# Designing an antibody against a PaaI family thioesterase

The target was a PaaI family thioesterase from an Alphaproteobacteria bacterium.

Target sequence: MSDAKNTNVPADFPAAFEISDPIDPLETLTGPFYMRTGGPIGEIYLLAEAKHCNTGGSIHGGLLMTMADMALCAACRDGLEGERAITVSLNSEFLSAGFEGDFIVAKAELTRRGRSMAFARCLITAGEKSILSASAVTKRVPRT

Starting antibody Fv: VH: EVQLVESGGGLVQPGGSLRLSCAASGFTLSLYPIHWVRQAPGKGLEWVAAINDALRLIYYADSVKGRFTISADTSKNTAYLQMNSLRAEDTAVYYCSRQGKDGGLYVWGQGTLVTVSS VL: DIQMTQSPSSLSASVGDRVTITCRASQDISSYLAWYQQKPGKAPKLLIYSASTLHSGVPSRFSGSRSGTDFTLTISSLQPEDFATYYCQQGYKWPVTFGQGTKVEIK

Predicted structure:
């Protein structure tokens, strides 16, 4: 009750959410990253903590790019159970700073899926503030 | 092995206070939603409160709002339910449980009995 | 809050019978429904999650199904150890909510 008012996490955020699964070692080290169970693929959540920030107190650009890559790859492989998405290129623009305590949302969407490649874009926000925009090209690879 | 163990139940007078503990082993408690669910003698299951400590999300049943406080201590890997202004209708076995990815409650403790009577 | 209406409140059946318990949600909850078995003096035990997926170690005579907001737990051939109370629970959003329970008695 009182603890909830000290967070930027939306009050109506659904209960059916989880730590990103499967969890890569980098995601374990840099997370916890969350996604909604049964929600939009390519939507990743993080409550920023001190460990996510540079010495100046803003969220590290590398952390934001990690989050974007996760979201972009998820969008690119959506509906493709037997495949992995391998990032070929990722381009980003850092629009404004995020800070400790921000609830960060990365939303990626597929723009095109070809025979061997997929294309997606992503926006990372804190509330209404846009923090990073990105686009990616991924290669479609069989999961082995 | 993933386990939850409740403790802190007992007999208390109306208006009194009690703190329940839910000690977790085999996983990092603060990363998963933890629920308190109670069951009055001979009655069904009633949800009480939930916390996701990593997201600082807390939710209470209307019947306990303002009287109960859920919290977590990462250093002890333990969740707590502080119960104040206790009433006879709070008499129940209290379970803590870990929520899974589909909102189901996968891991349950054995429960701790709280009896509120004069 | 999402209401879960469970029926029947109790039933009696013989060993070997097919038993069906139903649960209706007051709104769409997708497939976010769990079924629990609880024996006297014990914590609830998860049987079914995601409406139809058997939890590890649960006998195959248990099954779950969904039709819209109506959910069904079926025991295909009742065994003596299935004497218990069964609960449904929606996990779609907080607060999670339970049905009132169904007591299954062996004749």
């Amino acid at each position: 009750m009182s603890d909830a008012k000290n967070t930027n996490v939306p009050a109506d955020f659904p209960a059916a959410f989880e730590i990103s699964d499967p969890i890569d070692p980098l995601e374990t080290l840099t997370g916890p990253f969350y996604m909604r169970t049964g929600g939009p693929i390519g939507e990743i959540y993080l409550l920023a903590e001190a460990k996510h920030c540079n010495t100046g107190g803003s969220i590290h650009g590398g952390l934001l790019m990690t989050m974007a890559d996760m979201a972009l790859c998820a969008a690119c492989r959506d509906g493709l159970e037997g495949e992995r998405a391998i990032t070929v290129s990722l381009n980003s623009e850092f629009l404004s700073a995020g800070f400790e305590g921000d609830f960060i949302v990365a939303k990626a969407e597929l723009t095109r899926r070809g025979r061997s490649m997929a294309f997606a874009r992503c926006l990372i926000t804190a509330g209404e503030k846009s923090i990073l925009s990105a686009s990616a090209v991924t290669k479609r690879v069989p999961r082995t | 092995e993933v386990q939850l163990v409740e403790s802190g139940g007992g007999l208390v007078q109306p208006g009194g206070s009690l703190r329940l503990s839910c000690a977790a082993s085999g996983f990092t408690l603060s990363l998963y939603p933890i629920h308190w669910v109670r069951q009055a003698p001979g009655k069904g299951l009633e949800w009480v409160a939930a916390i996701n400590d990593a997201l600082r999300l807390i939710y209470y049943a209307d019947s306990v709002k303002g009287r109960f406080t859920i919290s977590a201590d990462t250093s002890k890997n333990t969740a707590y339910l502080q119960m104040n202004s206790l009433r006879a209708e709070d008499t129940a076995v209290y379970y803590c449980s870990r929520q899974g990815k589909d909102g189901g409650l996968y891991v349950w403790g054995q429960g701790t009995l709280v009896t509120v009577s004069s | 809050d999402i209401q879960m209406t469970q029926s029947p409140s109790s039933l009696s059946a013989s060993v070997g019978d097919r038993v069906t318990i139903t649960c209706r949600a007051s709104q769409d909850i997708s497939s976010y429904l769990a079924w629990y078995q609880q024996k006297p003096g014990k914590a609830p035990k998860l049987l079914i999650y995601s409406a139809s997926t058997l939890h590890s170690g649960v006998p195959s005579r248990f099954s779950g199904s969904r039709s819209g907001t109506d959910f069904t737990l079926t025991i295909s051939s009742l065994q003596p150890e299935d004497f218990a109370t069964y609960y449904c629970q929606q996990g779609y959003k907080w607060p999670v909510t339970f049905g009132q329970g169904t007591k299954v008695e062996i004749k």

The site combined target strand residues, including F17, E18, I19 and Y34, with loops carrying V9, A15, P32 and T37. Antibody residues are labelled heavy or light, and numbering is sequential along each chain. All structures and binding outcomes were computed, not measured. Each variant was built from and compared with the reference, the best design so far.

## 1. Heavy R56K and K101F

Heavy R56, in CDR-H2, lay against target L47. Heavy K101, in CDR-H3, touched target E18 and hydrogen-bonded through its backbone to target T37. With both edits, predicted affinity fell. The model could not place the antibody reliably, leaving the cause unclear.

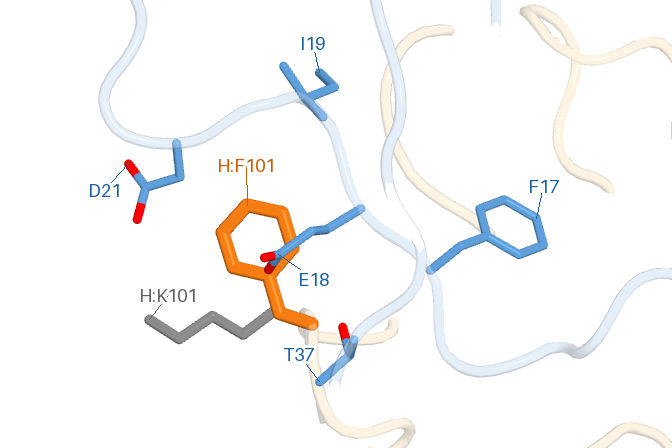
Heavy K101F overlaid on the reference pose near target E18 and T37, with the old side chain gray, the new one orange and target residues blue. Throughout, dashed lines are the polar contacts of just the one model drawn; some don't hold up in repeat predictions, and the text doesn't count them.

## 2. Heavy K101P

Proline alone replaced the lysine beside target E18 and T37. This edit was expected to hurt, and no dependable pose emerged. Proline removes both the positive charge and the backbone NH while restricting the loop, any of which might have mattered.

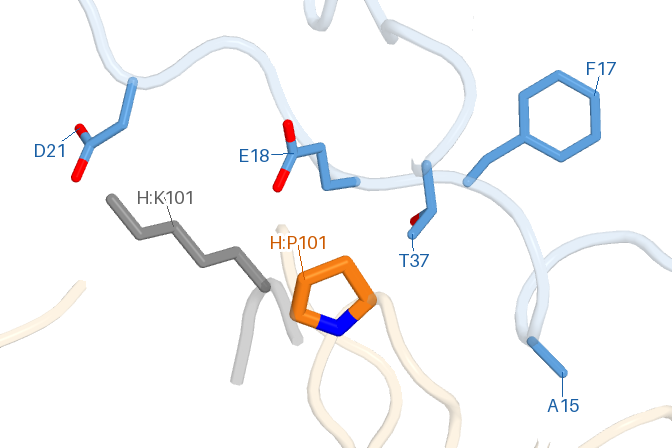
Heavy K101P near target F17, E18 and T37.

## 3. Heavy L31V

In CDR-H1, heavy L31 rested on target I19 and P32, with a backbone hydrogen bond to target Y34. Computed binding went up sharply with valine, making this the reference.

Valine kept the same partners, so local contacts did not explain the gain. Elsewhere, the heavy L55 backbone bonded to target T7 and heavy Y59 reached target M1, perhaps reflecting a small repositioning.

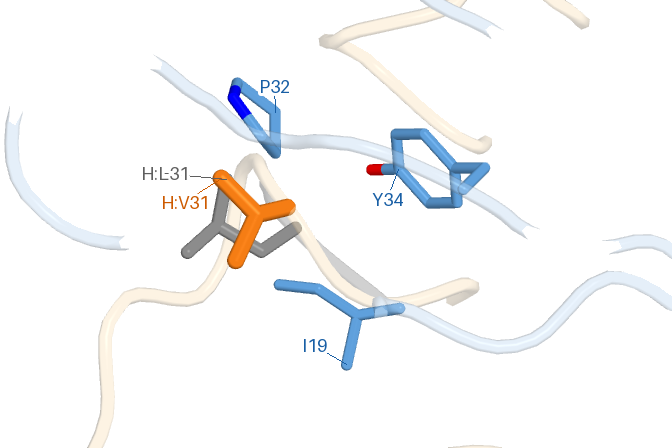
Heavy L31V with target I19, P32 and Y34.

## 4. Heavy I58T and K101F

Heavy I58, in CDR-H2, shared a backbone hydrogen bond with target D3 and touched target K5, while heavy K101 still met target E18 and T37. The variant was less likely to bind, by the model.

Threonine kept the backbone bond but lost target K5. Phenylalanine retained the lysine's partners, though it could not complement a glutamate's charge. Either change might have been responsible.

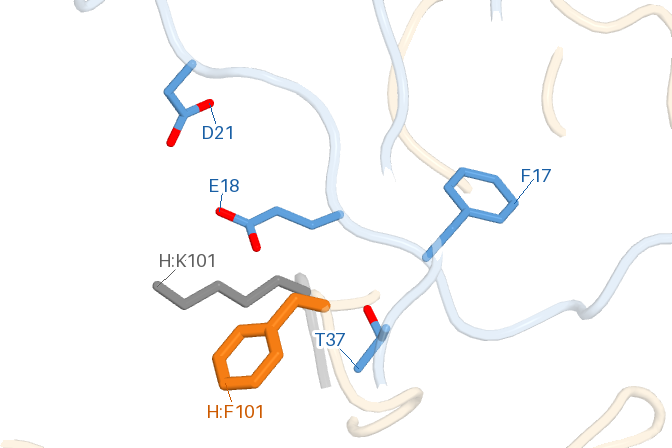
Heavy K101F beside target E18 and T37.

## 5. Light Y32I and Y92D

Light Y32, in CDR-L1, lay on target T37 and hydrogen-bonded to the target G38 backbone. Light Y92, in CDR-L3, only grazed target A16. Predicted affinity rose, and both edits were carried forward.

Light I32 settled against target G38, and light D92 formed a backbone-to-backbone bond with target A15. Heavy L55 also reached target L46 and F103. Removing bulky rings may have let the antibody seat better, though neither edit could be credited separately.

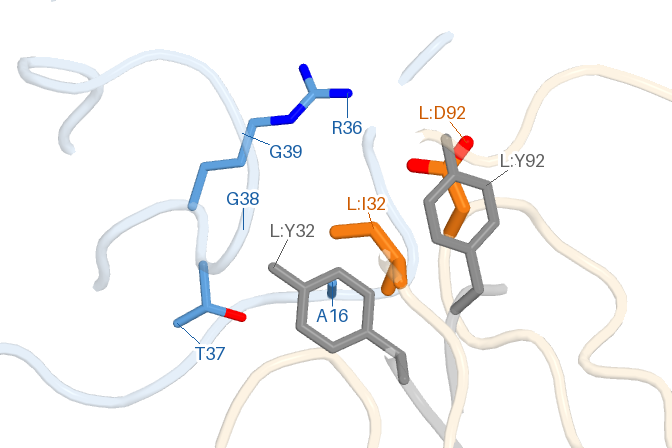
Light Y32I and Y92D near target A16, T37 and G38.

## 6. Light G91A

Light G91, in CDR-L3, shared a backbone hydrogen bond with target A16. Adding a methyl group was expected to hurt substantially.

The bond survived, but heavy L55 lost target L46 and F103, and heavy L57 lost target F13. In this reference, the small addition may have disturbed hydrophobic packing across the interface.

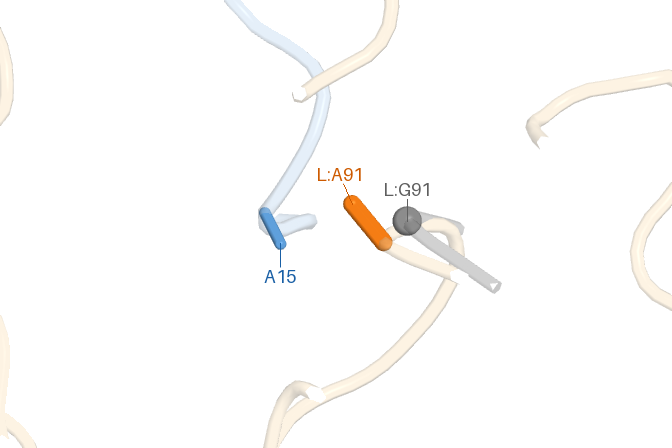
Light G91A beside target A15.

## 7. Light D92Y and W94G

Light D92 held the backbone bond to target A15. Nearby, light W94 covered target P14 and A15 and hydrogen-bonded to the backbone of that proline. Computed binding went down.

The pose shifted, the restored tyrosine found no lasting partner, and glycine merely brushed target F13. Heavy P33 and N52 also left target F17. CDR-L3 had probably lost its hold on the target loop, through either edit or both.

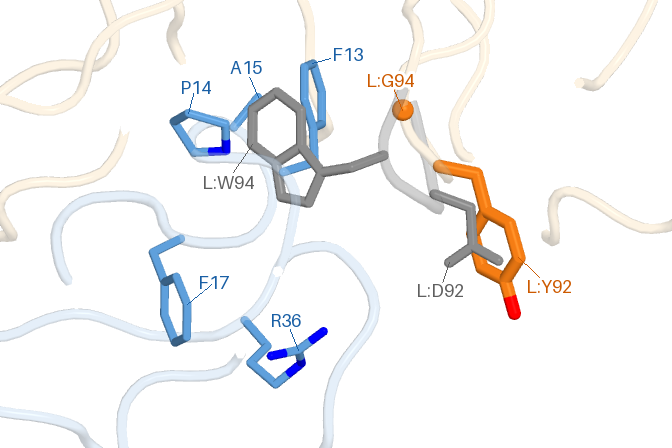
Light W94G and D92Y near target F13, P14 and A15.

## 8. Light W94L

Here only the tryptophan over target P14 and A15 changed. The variant was expected to be a weaker binder.

Leucine touched target A15 but lost target P14, and heavy P33 and N52 again left target F17. Hydrophobicity alone seemed insufficient: tryptophan also offers a flat ring suited to proline and an NH that can bond to a backbone carbonyl.

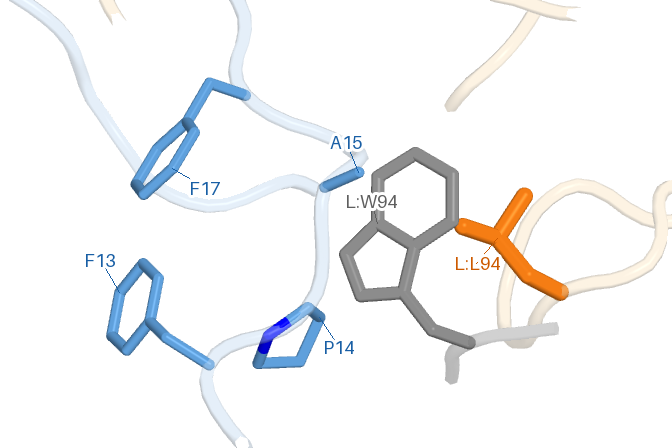
Light W94L near target P14 and A15.

## 9. Heavy Y32N

Heavy Y32, in CDR-H1, packed against target I19. With asparagine, predicted affinity fell steeply.

The new side chain scarcely reached the isoleucine, and several CDR-H2 contacts disappeared, including heavy L57 on target F17. A short polar amide was probably a poor replacement for a ring covering this nonpolar spot.

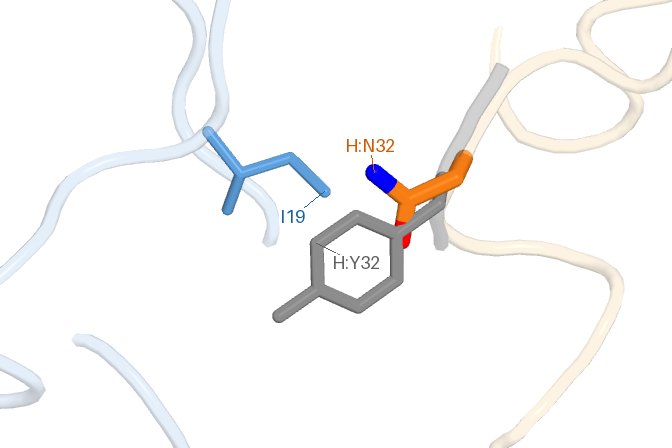
Heavy Y32N beside target I19.

## 10. Heavy K101H and light V96L

In this reference, heavy K101 only skimmed target E18 and T37, as light V96 in CDR-L3 did target A15. The pair of edits made binding much less likely, by the model.

Histidine packed on target E18 and bonded through its backbone to target T37, while leucine remained peripheral. However, heavy L55 lost target L46 and F103. That loss may have outweighed the local gains, but could not be assigned to either edit.

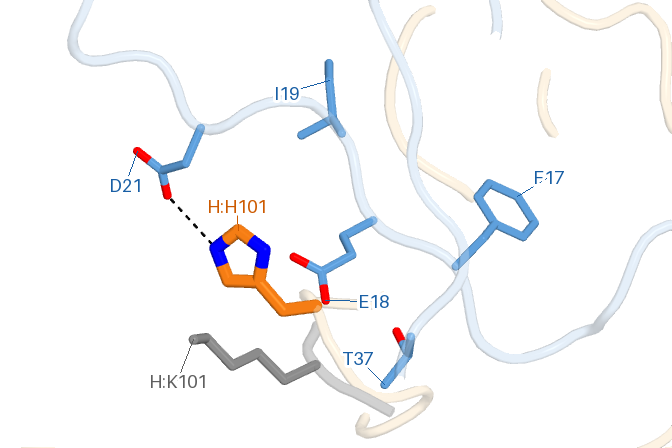
Heavy K101H near target E18 and T37.

## 11. Heavy L55V and L57D

These CDR-H2 leucines covered a hydrophobic patch. Heavy L55 touched target F17, Y34, L46 and F103, and heavy L57 touched target V9, F13, F17 and F103. Computed binding dropped sharply.

No reliable complex was obtained. Shortening one leucine and putting a charge among aromatic rings were both plausible causes.

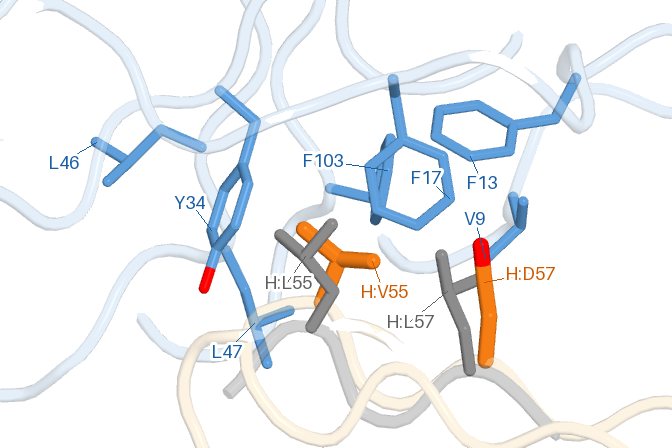
Heavy L55V and L57D overlaid on the reference pose near target F13, F17, Y34 and F103.

## 12. Heavy V31L and A54Q

Heavy V31 touched target I19 and kept its backbone bond to target Y34. Heavy A54, in CDR-H2, rested against the same tyrosine. This variant was expected to be a stronger binder and became the reference.

The restored leucine regained target P32. Glutamine packed along target P32 and Y34 and hydrogen-bonded to target E49, a good match for a long side chain with an amide tip. It may have driven the gain, since valine had earlier outperformed leucine, but it was not tested alone.

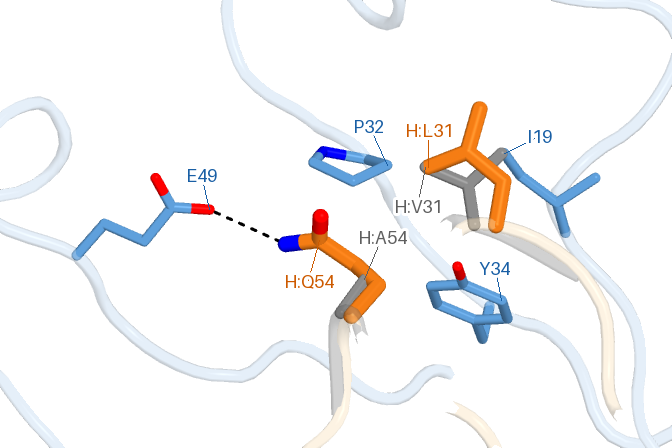
Heavy V31L and A54Q with target I19, P32, Y34 and E49.

## 13. Light G91A

The edit was repeated on the updated reference, where light G91 still bonded to the target A16 backbone. Predicted affinity was essentially unchanged, and glycine was retained.

Alanine preserved the bond, this time without losses elsewhere. Its earlier cost therefore seemed to depend on the rest of the design.

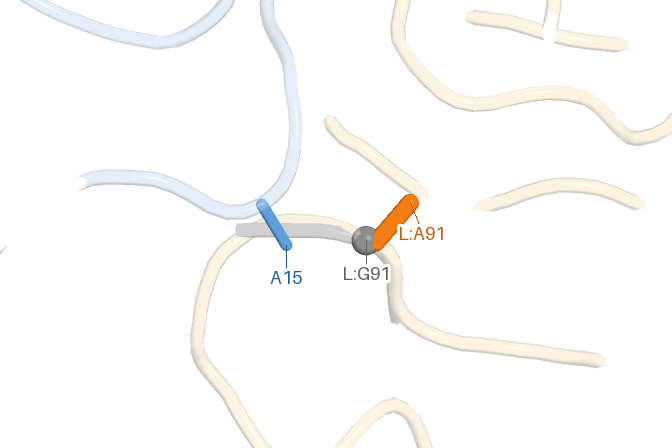
Light G91A beside target A15.

## 14. Heavy Q54E and light K93M

Heavy Q54 lay on target P32 and Y34 and bonded to target E49, whereas light K93, in CDR-L3, hardly touched target A15. The variant was expected to be a far weaker binder.

Its pose was uncertain. Replacing an amide donor with a carboxylate could have repelled target E49, although a contribution from methionine was not excluded.

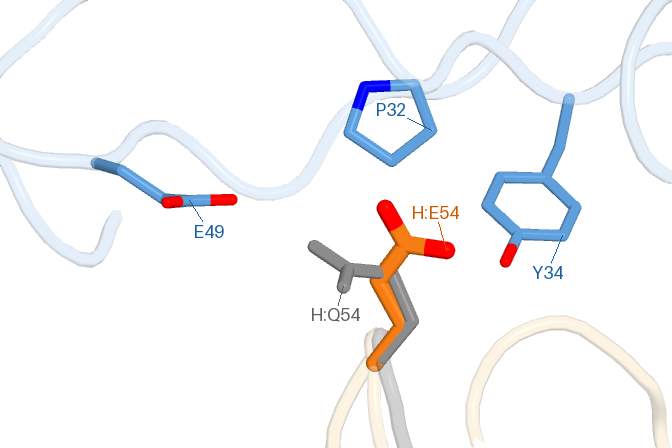
Heavy Q54E overlaid on the reference pose with target P32, Y34 and E49.

## 15. Heavy L57V and K101Y

Heavy L57 sat among target V9, F13, F17 and F103, and heavy K101 now formed a salt bridge with target E18. Together, the edits were expected to hurt badly.

The model settled on no trustworthy arrangement. Valine might have underfilled the patch, and tyrosine could not supply the salt bridge.

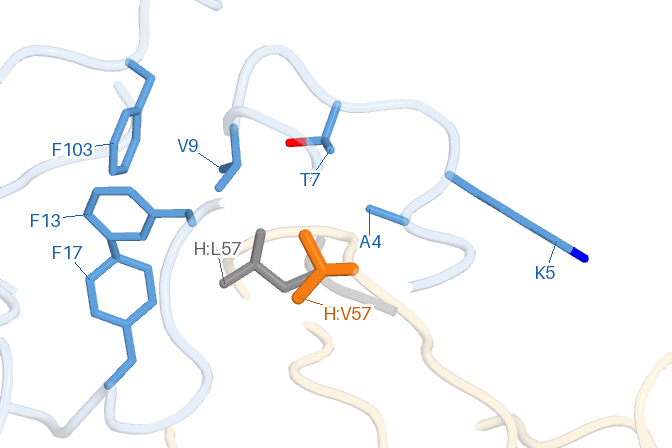
Heavy L57V among target V9, F13, F17 and F103.

## 16. Heavy I58T and light W94D

Heavy I58 shared a backbone bond with target A4, while light W94 covered target P14 and A15. Computed binding went down by a wide margin.

Threonine bonded to the target D3 backbone instead. Aspartate touched target P14 and bonded to the target A15 backbone, but heavy L31 lost target I19 and Y34. Losing the tryptophan ring may have unsettled the interface, consistent with the leucine variant, though threonine could also have contributed.

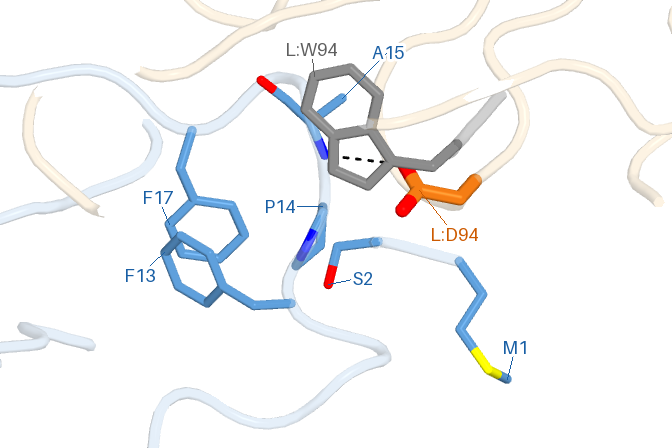
Light W94D near target P14 and A15.

## What the predictions favored

Variant 12 was the best overall, with a confidently modelled interface and much stronger predicted binding than the start. Its net edits were heavy A54Q and light Y32I and Y92D.

Final design: VH: EVQLVESGGGLVQPGGSLRLSCAASGFTLSLYPIHWVRQAPGKGLEWVAAINDQLRLIYYADSVKGRFTISADTSKNTAYLQMNSLRAEDTAVYYCSRQGKDGGLYVWGQGTLVTVSS VL: DIQMTQSPSSLSASVGDRVTITCRASQDISSILAWYQQKPGKAPKLLIYSASTLHSGVPSRFSGSRSGTDFTLTISSLQPEDFATYYCQQGDKWPVTFGQGTKVEIK

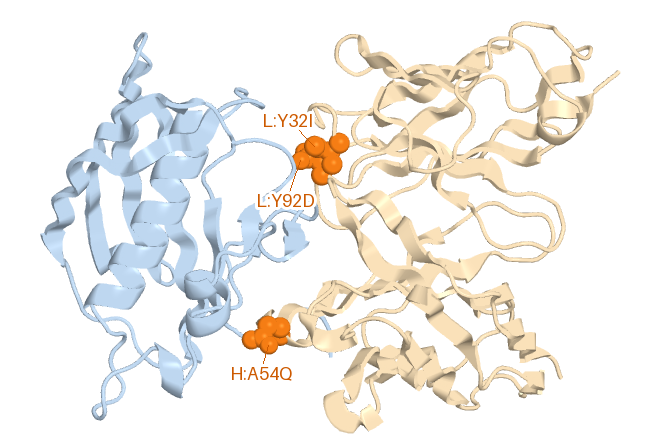
The final complex, with the target pale blue, the antibody pale orange and side chains differing from the start as orange spheres.

The predictions favored leucines at heavy 55 and 57 over the hydrophobic patch around target F17 and F103, tyrosine at heavy 32 against target I19, and tryptophan at light 94 over target P14. Near the acidic residues, they favored glutamine at heavy 54 for target E49 and lysine at heavy 101 for target E18, although most of that evidence came from paired edits.

Light I32 and D92 were favored together over tyrosines, with light 91 and 92 bonding to the target backbone. Heavy 31 accommodated leucine or valine, and glycine was the safer choice at light 91. The predictions argued against shrinking the hydrophobic anchors, placing a carboxylate in the nonpolar patch or facing target E49, and giving up the positive charge beside target E18.